The target was bacterial cytochrome C.

Target sequence: MSLITSGLVYKFIISGETEVAPDGRTTLLLEESERDFLLHEMRNFLIAVQQISEGIEKDDMKQIVSAAKKVGSGDLAHVPAGLMAKLPLAAKQMGLSTHKAFDQMAMDAEQLGDKEHTFSQLNQILPTCTACHSIYKVR

Starting minibinder sequence: MSEDEEALANIYIAFRLLALVVEDDEVIAAVYRTLRKLARKYFDSFEEFEEAVEERFKELNNGGETEEFIKDMEKEFERKYRDLFRRVEEEE

Predicted complex (target, then binder):
């Protein structure tokens, strides 16, 4: 196994690919396709927020379950390996935590049928959006 | 402010963040329309809801280095979506 291959694996697994932006945030240094995937994921989250909020407004627990499942842990199967290698550990942990939280929301909405509990769970997820967006950016 | 009112304000703040990285006016209008309907269930008017969101923003801005980011986000959000939201409001 070449030292060049081992060095690349170490860099991608341990450090991530970033630089500090003029505004003080950490820029994620992604290929165009990786950046586009991440932005597509942000669109999926916004759609989920819309569908879950609409479900709460209409008292439609089936809509909540369906929307939350779409952005749960099953969605992680589509993340490109190159993107995972470039993300700092903290960014990966926030992303994983967010997907798992939507899994829990879907499960609880199906089992409990309690829109107030769903509302509370959505409130617990969304500060992670603020935290991640205040720390990281894409070019 | 009740737990549910605070939750709704936090949802709107997260919507603002996501709207700045999502370029899909149809989805953004759908979210805004939904939040207007939901806000009327918890607040006497959408204007009262917007006041609660403003107060929540001020609380989040108490956090030092994130303050400038949040201020810039709010300004860009209002500039970018004012006309879209006005059209949604006219549907009502």
């Amino acid at each position: 196994m070449s030292l060049i291959t081992s060095g690349l694996v170490y860099k991608f697994i341990i450090s991530g690919e970033t630089e500090v932006a003029p505004d003080g945030r950490t820029t994620l240094l992604l290929e165009e396709s990786e950046r586009d995937f991440l932005l597509h994921e942000m669109r999926n989250f916004l759609i989920a927020v819309q569908q879950i909020s609409e479900g709460i407004e209409k008292d439609d627990m089936k809509q909540i379950v369906s929307a939350a499942k779409k952005v749960g842990s099953g969605d992680l199967a589509h993340v490109p390996a190159g993107l995972m290698a470039k993300l700092p550990l903290a960014a990966k942990q926030m992303g994983l935590s967010t997907h798992k939280a939507f899994d829990q929301m879907a499960m609880d909405a199906e089992q409990l049928g309690d829109k107030e509990h769903t509302f509370s769970q959505l409130n617990q997820i969304l500060p992670t959006c603020t935290a991640c967006h205040s720390i990281y950016k894409v070019r | 402010m009740s737990e549910d009112e605070e939750a709704l304000a936090n949802i709107y703040i997260a919507f603002r963040l996501l709207a700045l990285v999502v370029e899909d006016d149809e989805v953004i209008a759908a979210v805004y329309r939904t939040l207007r309907k939901l806000a009327r269930k918890y607040f006497d008017s959408f204007e009262e809801f917007e006041e609660a969101v403003e107060e929540r923003f001020k609380e989040l801005n108490n956090g030092g280095e994130t303050e400038e980011f949040i201020k810039d986000m709010e300004k860009e959000f209002e500039r970018k979506y004012r006309d879209l939201f006005r059209r949604v409001e006219e549907e009502e």

All structures and binding effects described here were predicted by computation, and none was measured.

Round 1 changed Ala14 to Phe in the binder's first helix, where the alanine had touched only target Leu126. Judged against the starting design, the variant's predicted hold on the target was firmer. The ring kept Leu126 and reached target Phe45, Leu46, Val49 and Cys129, probably filling a hydrophobic pocket that a methyl group had left largely empty. The mutation was carried forward.

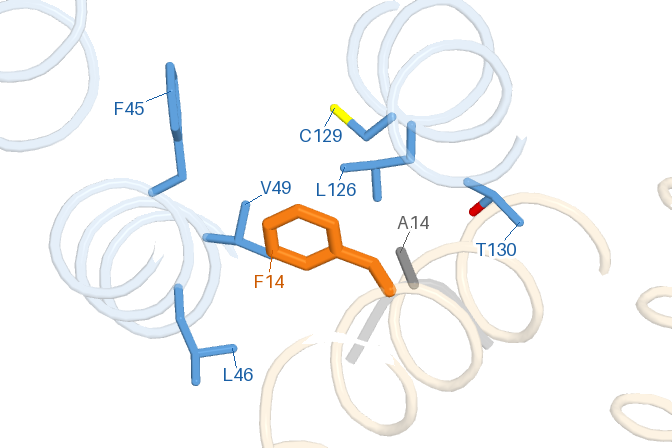
Ala14 to Phe, with the old side chain in gray, the new one in orange, and target Phe45, Leu46, Val49, Leu126, Cys129 and Thr130 in blue. Throughout, dashed lines are the polar contacts of just the one model drawn; the text goes by what most predictions agree on, which may be fewer bonds.

Round 2 changed Phe14 to Thr, replacing the ring in that pocket. Recognition of the target was predicted to deteriorate, and Phe14 stayed. Threonine retained target Leu126 and Cys129 but lost Phe45, Leu46 and Val49, suggesting that a short, partly polar side chain could not span the site.

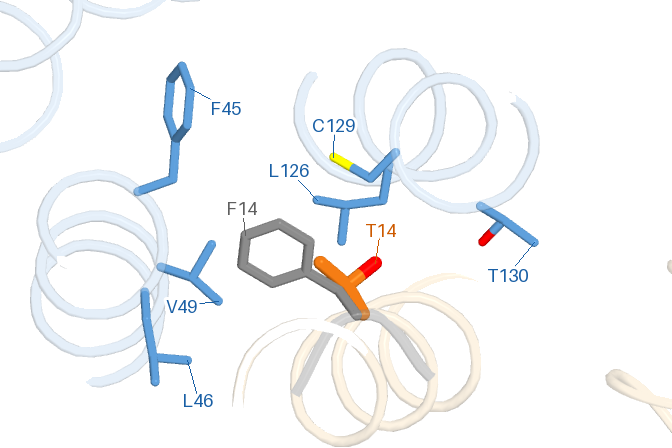
Phe14 to Thr, with target Phe45, Leu46, Val49, Leu126 and Cys129.

Round 3 changed Asn61 to Leu in the binder's third helix, where the asparagine had grazed target Ser134. The mutation was computed to enhance affinity and joined the best design so far. Leucine made no lasting contact with the target, so the contacts did not explain the gain. It may have stabilized the binder's own helix.

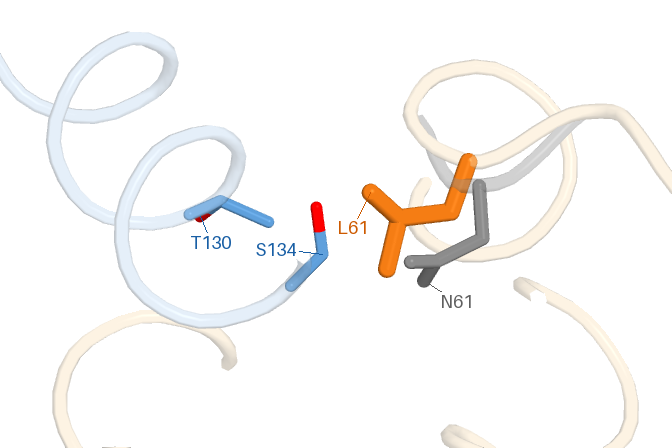
Asn61 to Leu, with target Thr130 and Ser134.

Round 4 changed Tyr42 to Leu in the binder's second helix, where the tyrosine had rested against target Phe119. With leucine in place, predicted binding fell sharply, and Tyr42 was retained. Leucine still met Phe119, but binder Glu6 and Ala7 lost interactions with target Asn123, and binder Phe14 lost target Phe45. The larger aromatic side chain may have helped seat the first helix.

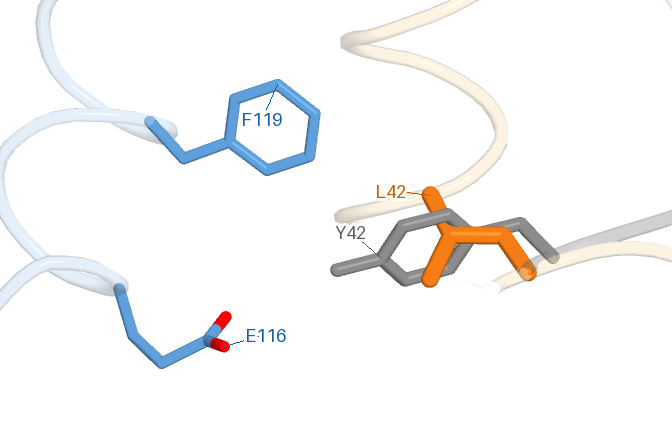
Tyr42 to Leu, with target Glu116 and Phe119.

Round 5 changed binder Phe14 to Leu, again replacing the ring that bridged target Phe45, Leu46, Val49, Leu126 and Cys129. The modelled hold was much looser than that of the best design so far, which stood. Like threonine, leucine reached only Leu126 and Cys129. Hydrophobicity alone was evidently insufficient, although the contacts did not explain why leucine fared worse than threonine.

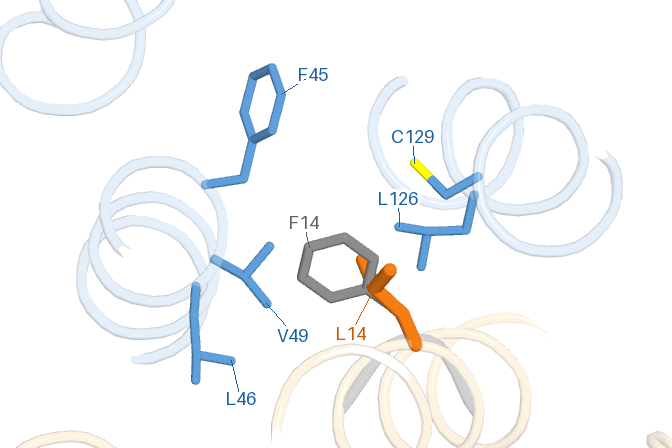
Phe14 to Leu, with target Phe45, Leu46, Val49, Leu126 and Cys129.

Round 6 combined Ala7 to Asn with Lys41 to Tyr. Binder Ala7 had lain against target Phe119 and Asn123, hydrogen-bonding to the latter through its backbone. Binder Lys41 had formed a salt bridge and a hydrogen bond with target Glu57. Predicted recognition deteriorated severely, and both mutations were dropped. The binder could not be placed reliably on the target. Crowding at position 7 or loss of the positive charge at 41 could have been responsible.

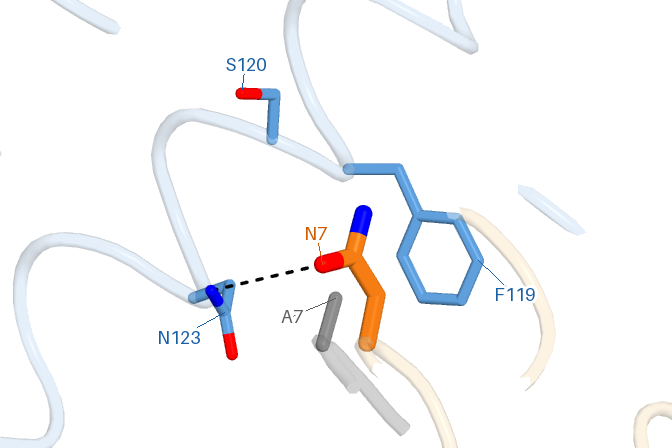
Ala7 to Asn, with target Phe119, Ser120 and Asn123.

Round 7 changed Phe69 to Trp in the binder's fourth helix, where the phenylalanine had leaned on target Arg25. The change was computed to be affinity-neutral and was not adopted. Tryptophan kept Arg25 and added target Asp23 and Ser134, but covering more of this polar edge apparently offered little.

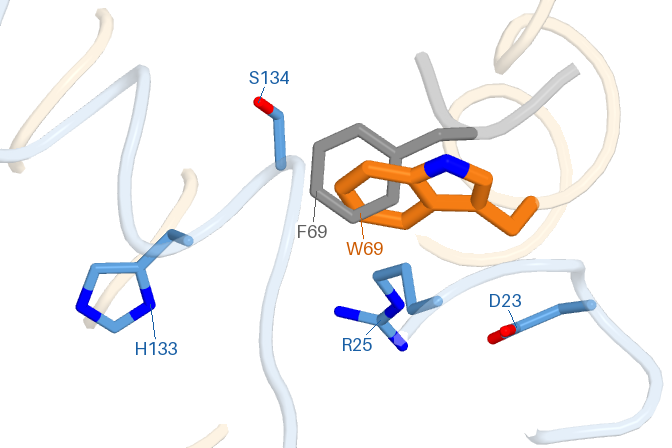
Phe69 to Trp, with target Asp23, Arg25, His133 and Ser134.

Round 8 paired Asn10 to Thr with Phe69 to Glu. Binder Asn10 had hydrogen-bonded to target Asn123 and touched Leu126 and Pro127, while binder Phe69 had met target Arg25. Predicted binding stayed level, and neither mutation was kept. Threonine preserved the hydrogen bond, and binder Glu6 and Arg56 gained bonds to Asn123 as Ala7 lost its own. Glutamate did not settle against the target, which suggested that position 69 contributed little.

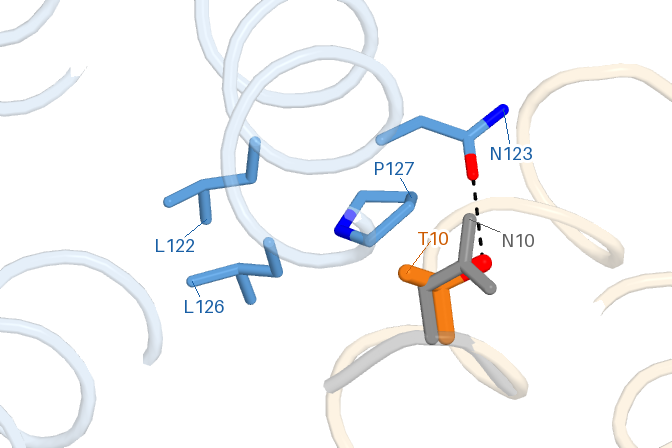
Asn10 to Thr, with target Leu122, Asn123, Leu126 and Pro127.

Round 9 changed Val27 to Thr in the binder's second helix, where the valine had contacted target Leu46 and Ile47. The computed hold was neither firmer nor looser, and valine remained. Threonine made the same contacts, probably because it has nearly the same branched shape.

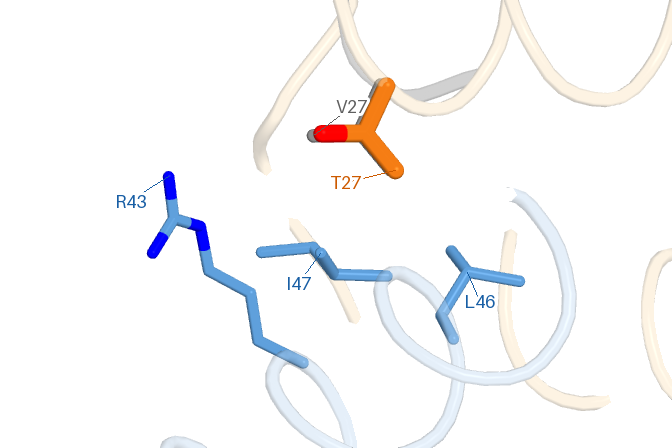
Val27 to Thr, with target Arg43, Leu46 and Ile47.

Round 10 changed Leu38 to Gln further along that helix, where the leucine had sat against target Ser53 and Glu57. Recognition was predicted to deteriorate greatly, and Leu38 stayed. No dependable model of the complex emerged. Despite its polar partners, the position seemed to need leucine's nonpolar bulk, perhaps partly to hold the binder's helices together.

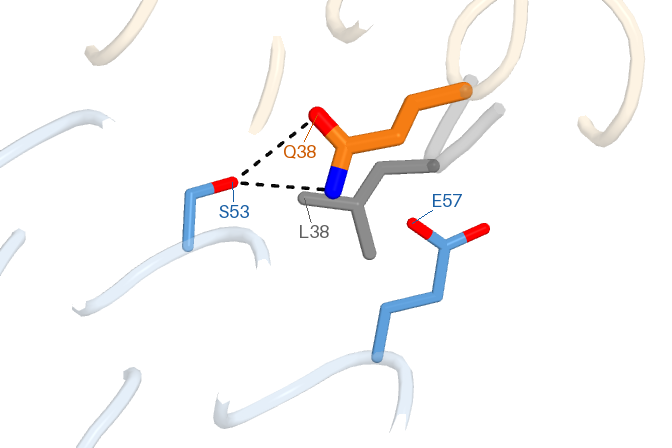
Leu38 to Gln, with target Ser53 and Glu57.

Round 11 combined Phe14 to Ile with Lys41 to Arg, altering the binder's pocket-filling ring and its salt bridge to target Glu57. The pair was computed to reduce affinity strongly and was discarded. Isoleucine touched only target Leu126. Arginine preserved the Glu57 interactions but came near the like charge of target Lys115. The emptied pocket fitted the earlier results at position 14, though repulsion could also have contributed.

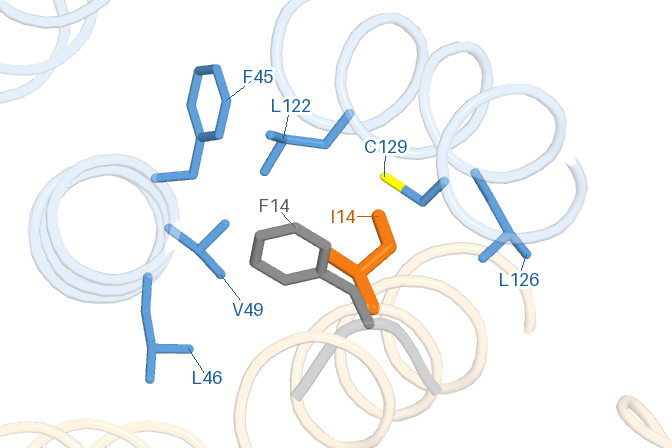
Phe14 to Ile, with target Phe45, Leu46, Val49, Leu122, Leu126 and Cys129.

Round 12 paired Asn10 to Ala with Phe57 to Ser. Binder Asn10 had hydrogen-bonded to target Asn123, and binder Phe57, in the third helix, had brushed target Thr130. With both in place, predicted binding fell, and neither was kept. Alanine touched Asn123 and Leu126 without the hydrogen bond, serine did not engage the target, and binder Glu3 and Ala7 also lost hydrogen bonds. Either a weakened polar network or the loss of a large residue supporting the fold could have explained the decline.

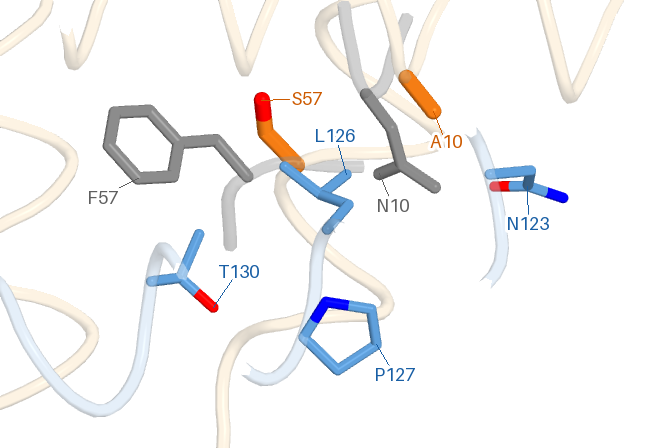
Asn10 to Ala and Phe57 to Ser, with target Asn123, Leu126, Pro127 and Thr130.

Round 13 combined Ile11 to Val with Leu18 to Phe in the binder's first helix. Ile11 had contacted target Phe119, Leu122 and Leu126, and Leu18 had contacted target Met42, Leu46 and His133. The modelled hold was essentially unchanged, and the pair was set aside. Valine kept only Leu126, whereas phenylalanine added target Cys129. The effects may have cancelled, or both sites may have tolerated hydrophobic residues of different sizes.

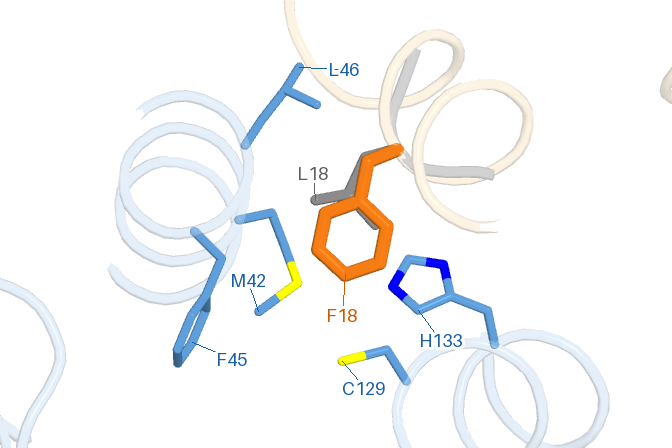
Leu18 to Phe, with target Met42, Phe45, Leu46, Cys129 and His133.

Round 14 paired Asp4 to Asn with Glu6 to Gln. Binder Asp4 had touched target Phe119 near the like charge of Glu116, and binder Glu6 had rested on target Asn123. Recognition was expected to continue unaltered, and neither mutation was adopted. The new amides hydrogen-bonded to Glu116 and Asn123, respectively. Such bonds near the end of a helix probably competed with water and yielded little net benefit.

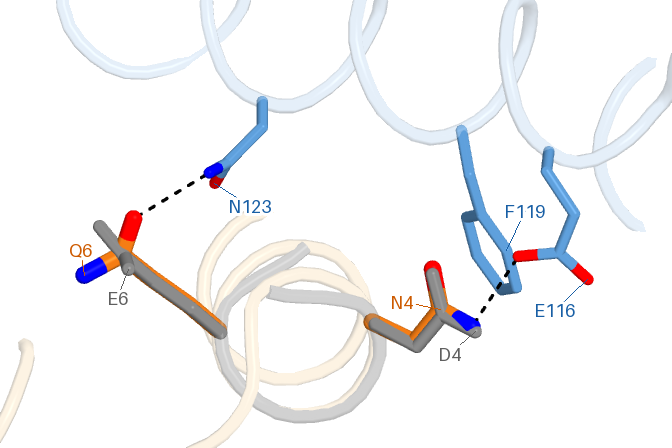
Asp4 to Asn and Glu6 to Gln, with target Glu116, Phe119 and Asn123.

Round 15 combined Glu6 to Met with Phe14 to Met, replacing the binder's contact with target Asn123 at one position and its pocket ring at the other. The computed effect was a large reduction in affinity, and both were dropped. Met6 only skimmed Asn123. Met14 reached target Val49, Leu122, Leu126 and Cys129 but missed Phe45 and Leu46, as had every other replacement for the ring. That made position 14 the likelier cause, although it was not isolated.

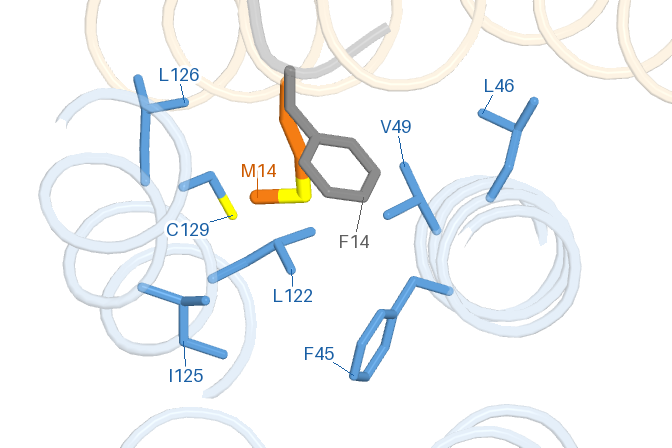
Phe14 to Met, with target Phe45, Leu46, Val49, Leu122, Leu126 and Cys129.

Round 16 changed Glu3 to Lys near the binder's amino terminus, where the glutamate had hydrogen-bonded to target Ser120. With lysine in place, predicted binding stayed level, and Glu3 remained. Lysine gave up that bond and made only a glancing contact with target Asn123, suggesting that neither the bond nor the charge mattered much here.

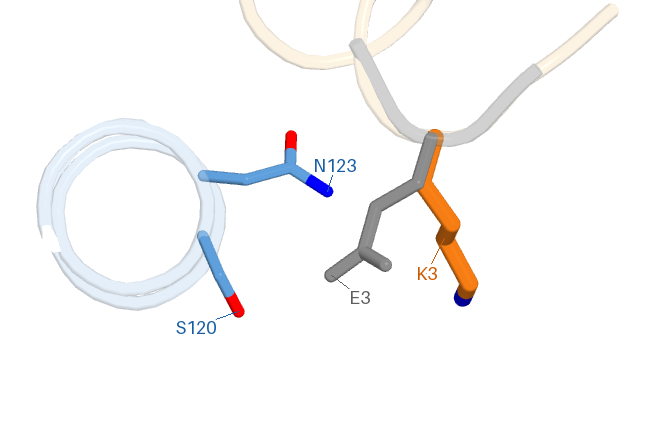
Glu3 to Lys, with target Ser120 and Asn123.

Round 17 changed binder Leu38 to Ala, shortening the side chain that had met target Ser53 and Glu57. The predicted hold was far looser than that of the best design so far, and leucine was retained. As with glutamine, the bound arrangement was uncertain. Together, the two variants suggested that this position needed both bulk and hydrophobic character.

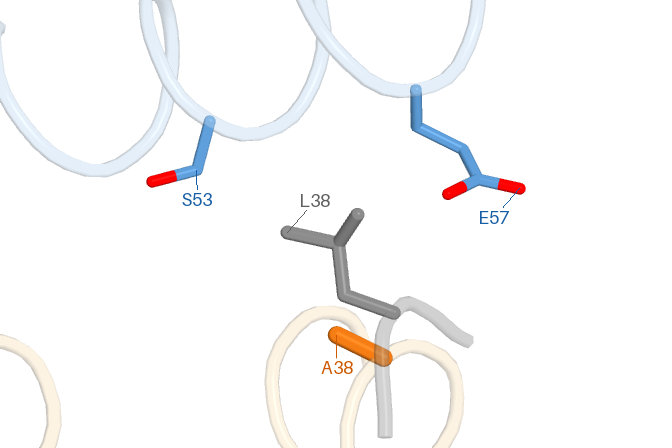
Leu38 to Ala, with target Ser53 and Glu57.

Round 18 paired Leu17 to Gln with Val31 to Leu. Binder Leu17 had lain against target Thr130 and His133, and binder Val31 against target Leu46 and Gln50. Recognition was predicted to improve, and both mutations were carried forward. Glutamine kept the old contacts and added hydrogen bonds to target Ser134 and to the side chain and backbone of Thr130. Leu31 touched only Gln50, and binder Thr34 and Lys41 lost their hydrogen bonds to target Gln50 and Glu57. An amide plausibly suited the hydroxyl-rich patch better than leucine had, but neither mutation was tested alone.

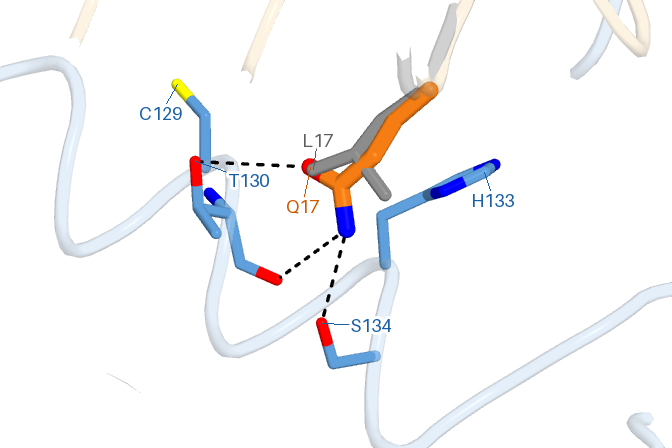
Leu17 to Gln, with target Cys129, Thr130, His133 and Ser134.

Round 19 changed Phe15 to Trp in the binder's first helix, where the phenylalanine had made marginal contact with target Leu46. The mutation was computed to reduce affinity, and Phe15 stayed. Tryptophan met Leu46 just as lightly, so the contacts did not account for the loss. The larger ring may have crowded the binder's own core.

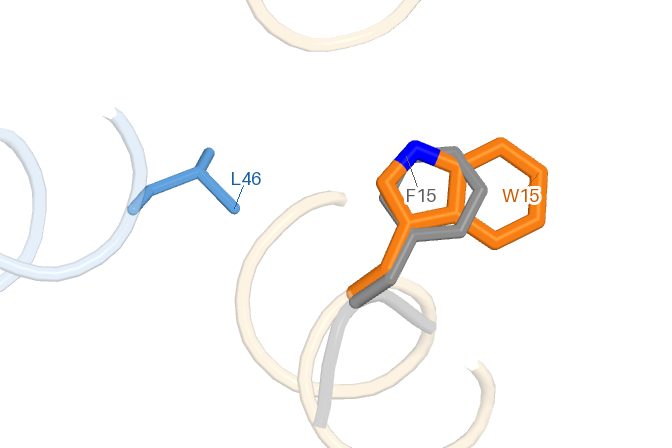
Phe15 to Trp, with target Leu46.

The best design overall carried Ala14 to Phe, Leu17 to Gln, Val31 to Leu and Asn61 to Leu. It was predicted to bind far better than the starting design, and its interface was modelled with confidence.

Final sequence: MSEDEEALANIYIFFRQLALVVEDDEVIAALYRTLRKLARKYFDSFEEFEEAVEERFKELLNGGETEEFIKDMEKEFERKYRDLFRRVEEEE

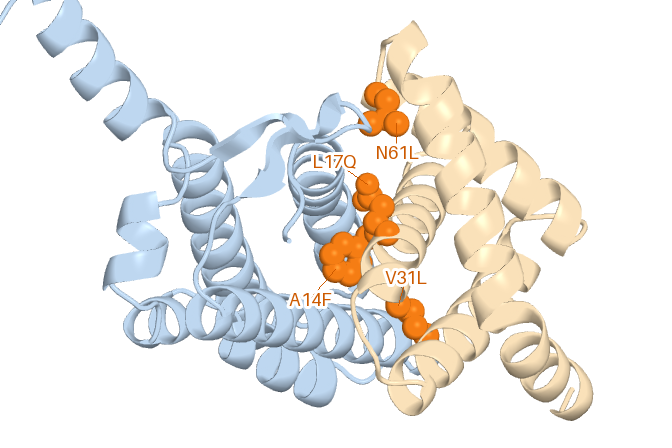
The whole final complex, with the target in pale blue, the binder in pale orange, and the side chains that differ from the start as orange spheres.

The predictions favored a binder whose first two helices covered the target's hydrophobic groove, with phenylalanine at binder position 14 bridging target Phe45, Leu46, Val49, Leu126 and Cys129. Nonpolar side chains at binder positions 11, 18, 22 and 27 surrounded this anchor, with some latitude at 11, 18 and 27. Leucine was favored at binder position 38, beside target Glu57, and tyrosine at 42, against target Phe119. Leucine was also preferred at 61, despite lacking a direct partner.

Around that core, the predictions favored binder Gln17 facing target Thr130 and Ser134, together with binder Leu31. Results from paired mutations were also consistent with keeping a hydrogen-bonding residue at binder position 10 for target Asn123, a small one at 7 and a positive one at 41. Changes at binder positions 3, 4, 6 and 69 brought no predicted gain, even when they added contacts. The changes to avoid were nonaromatic residues at 14, small or polar residues at 38, leucine at 42 and tryptophan at 15.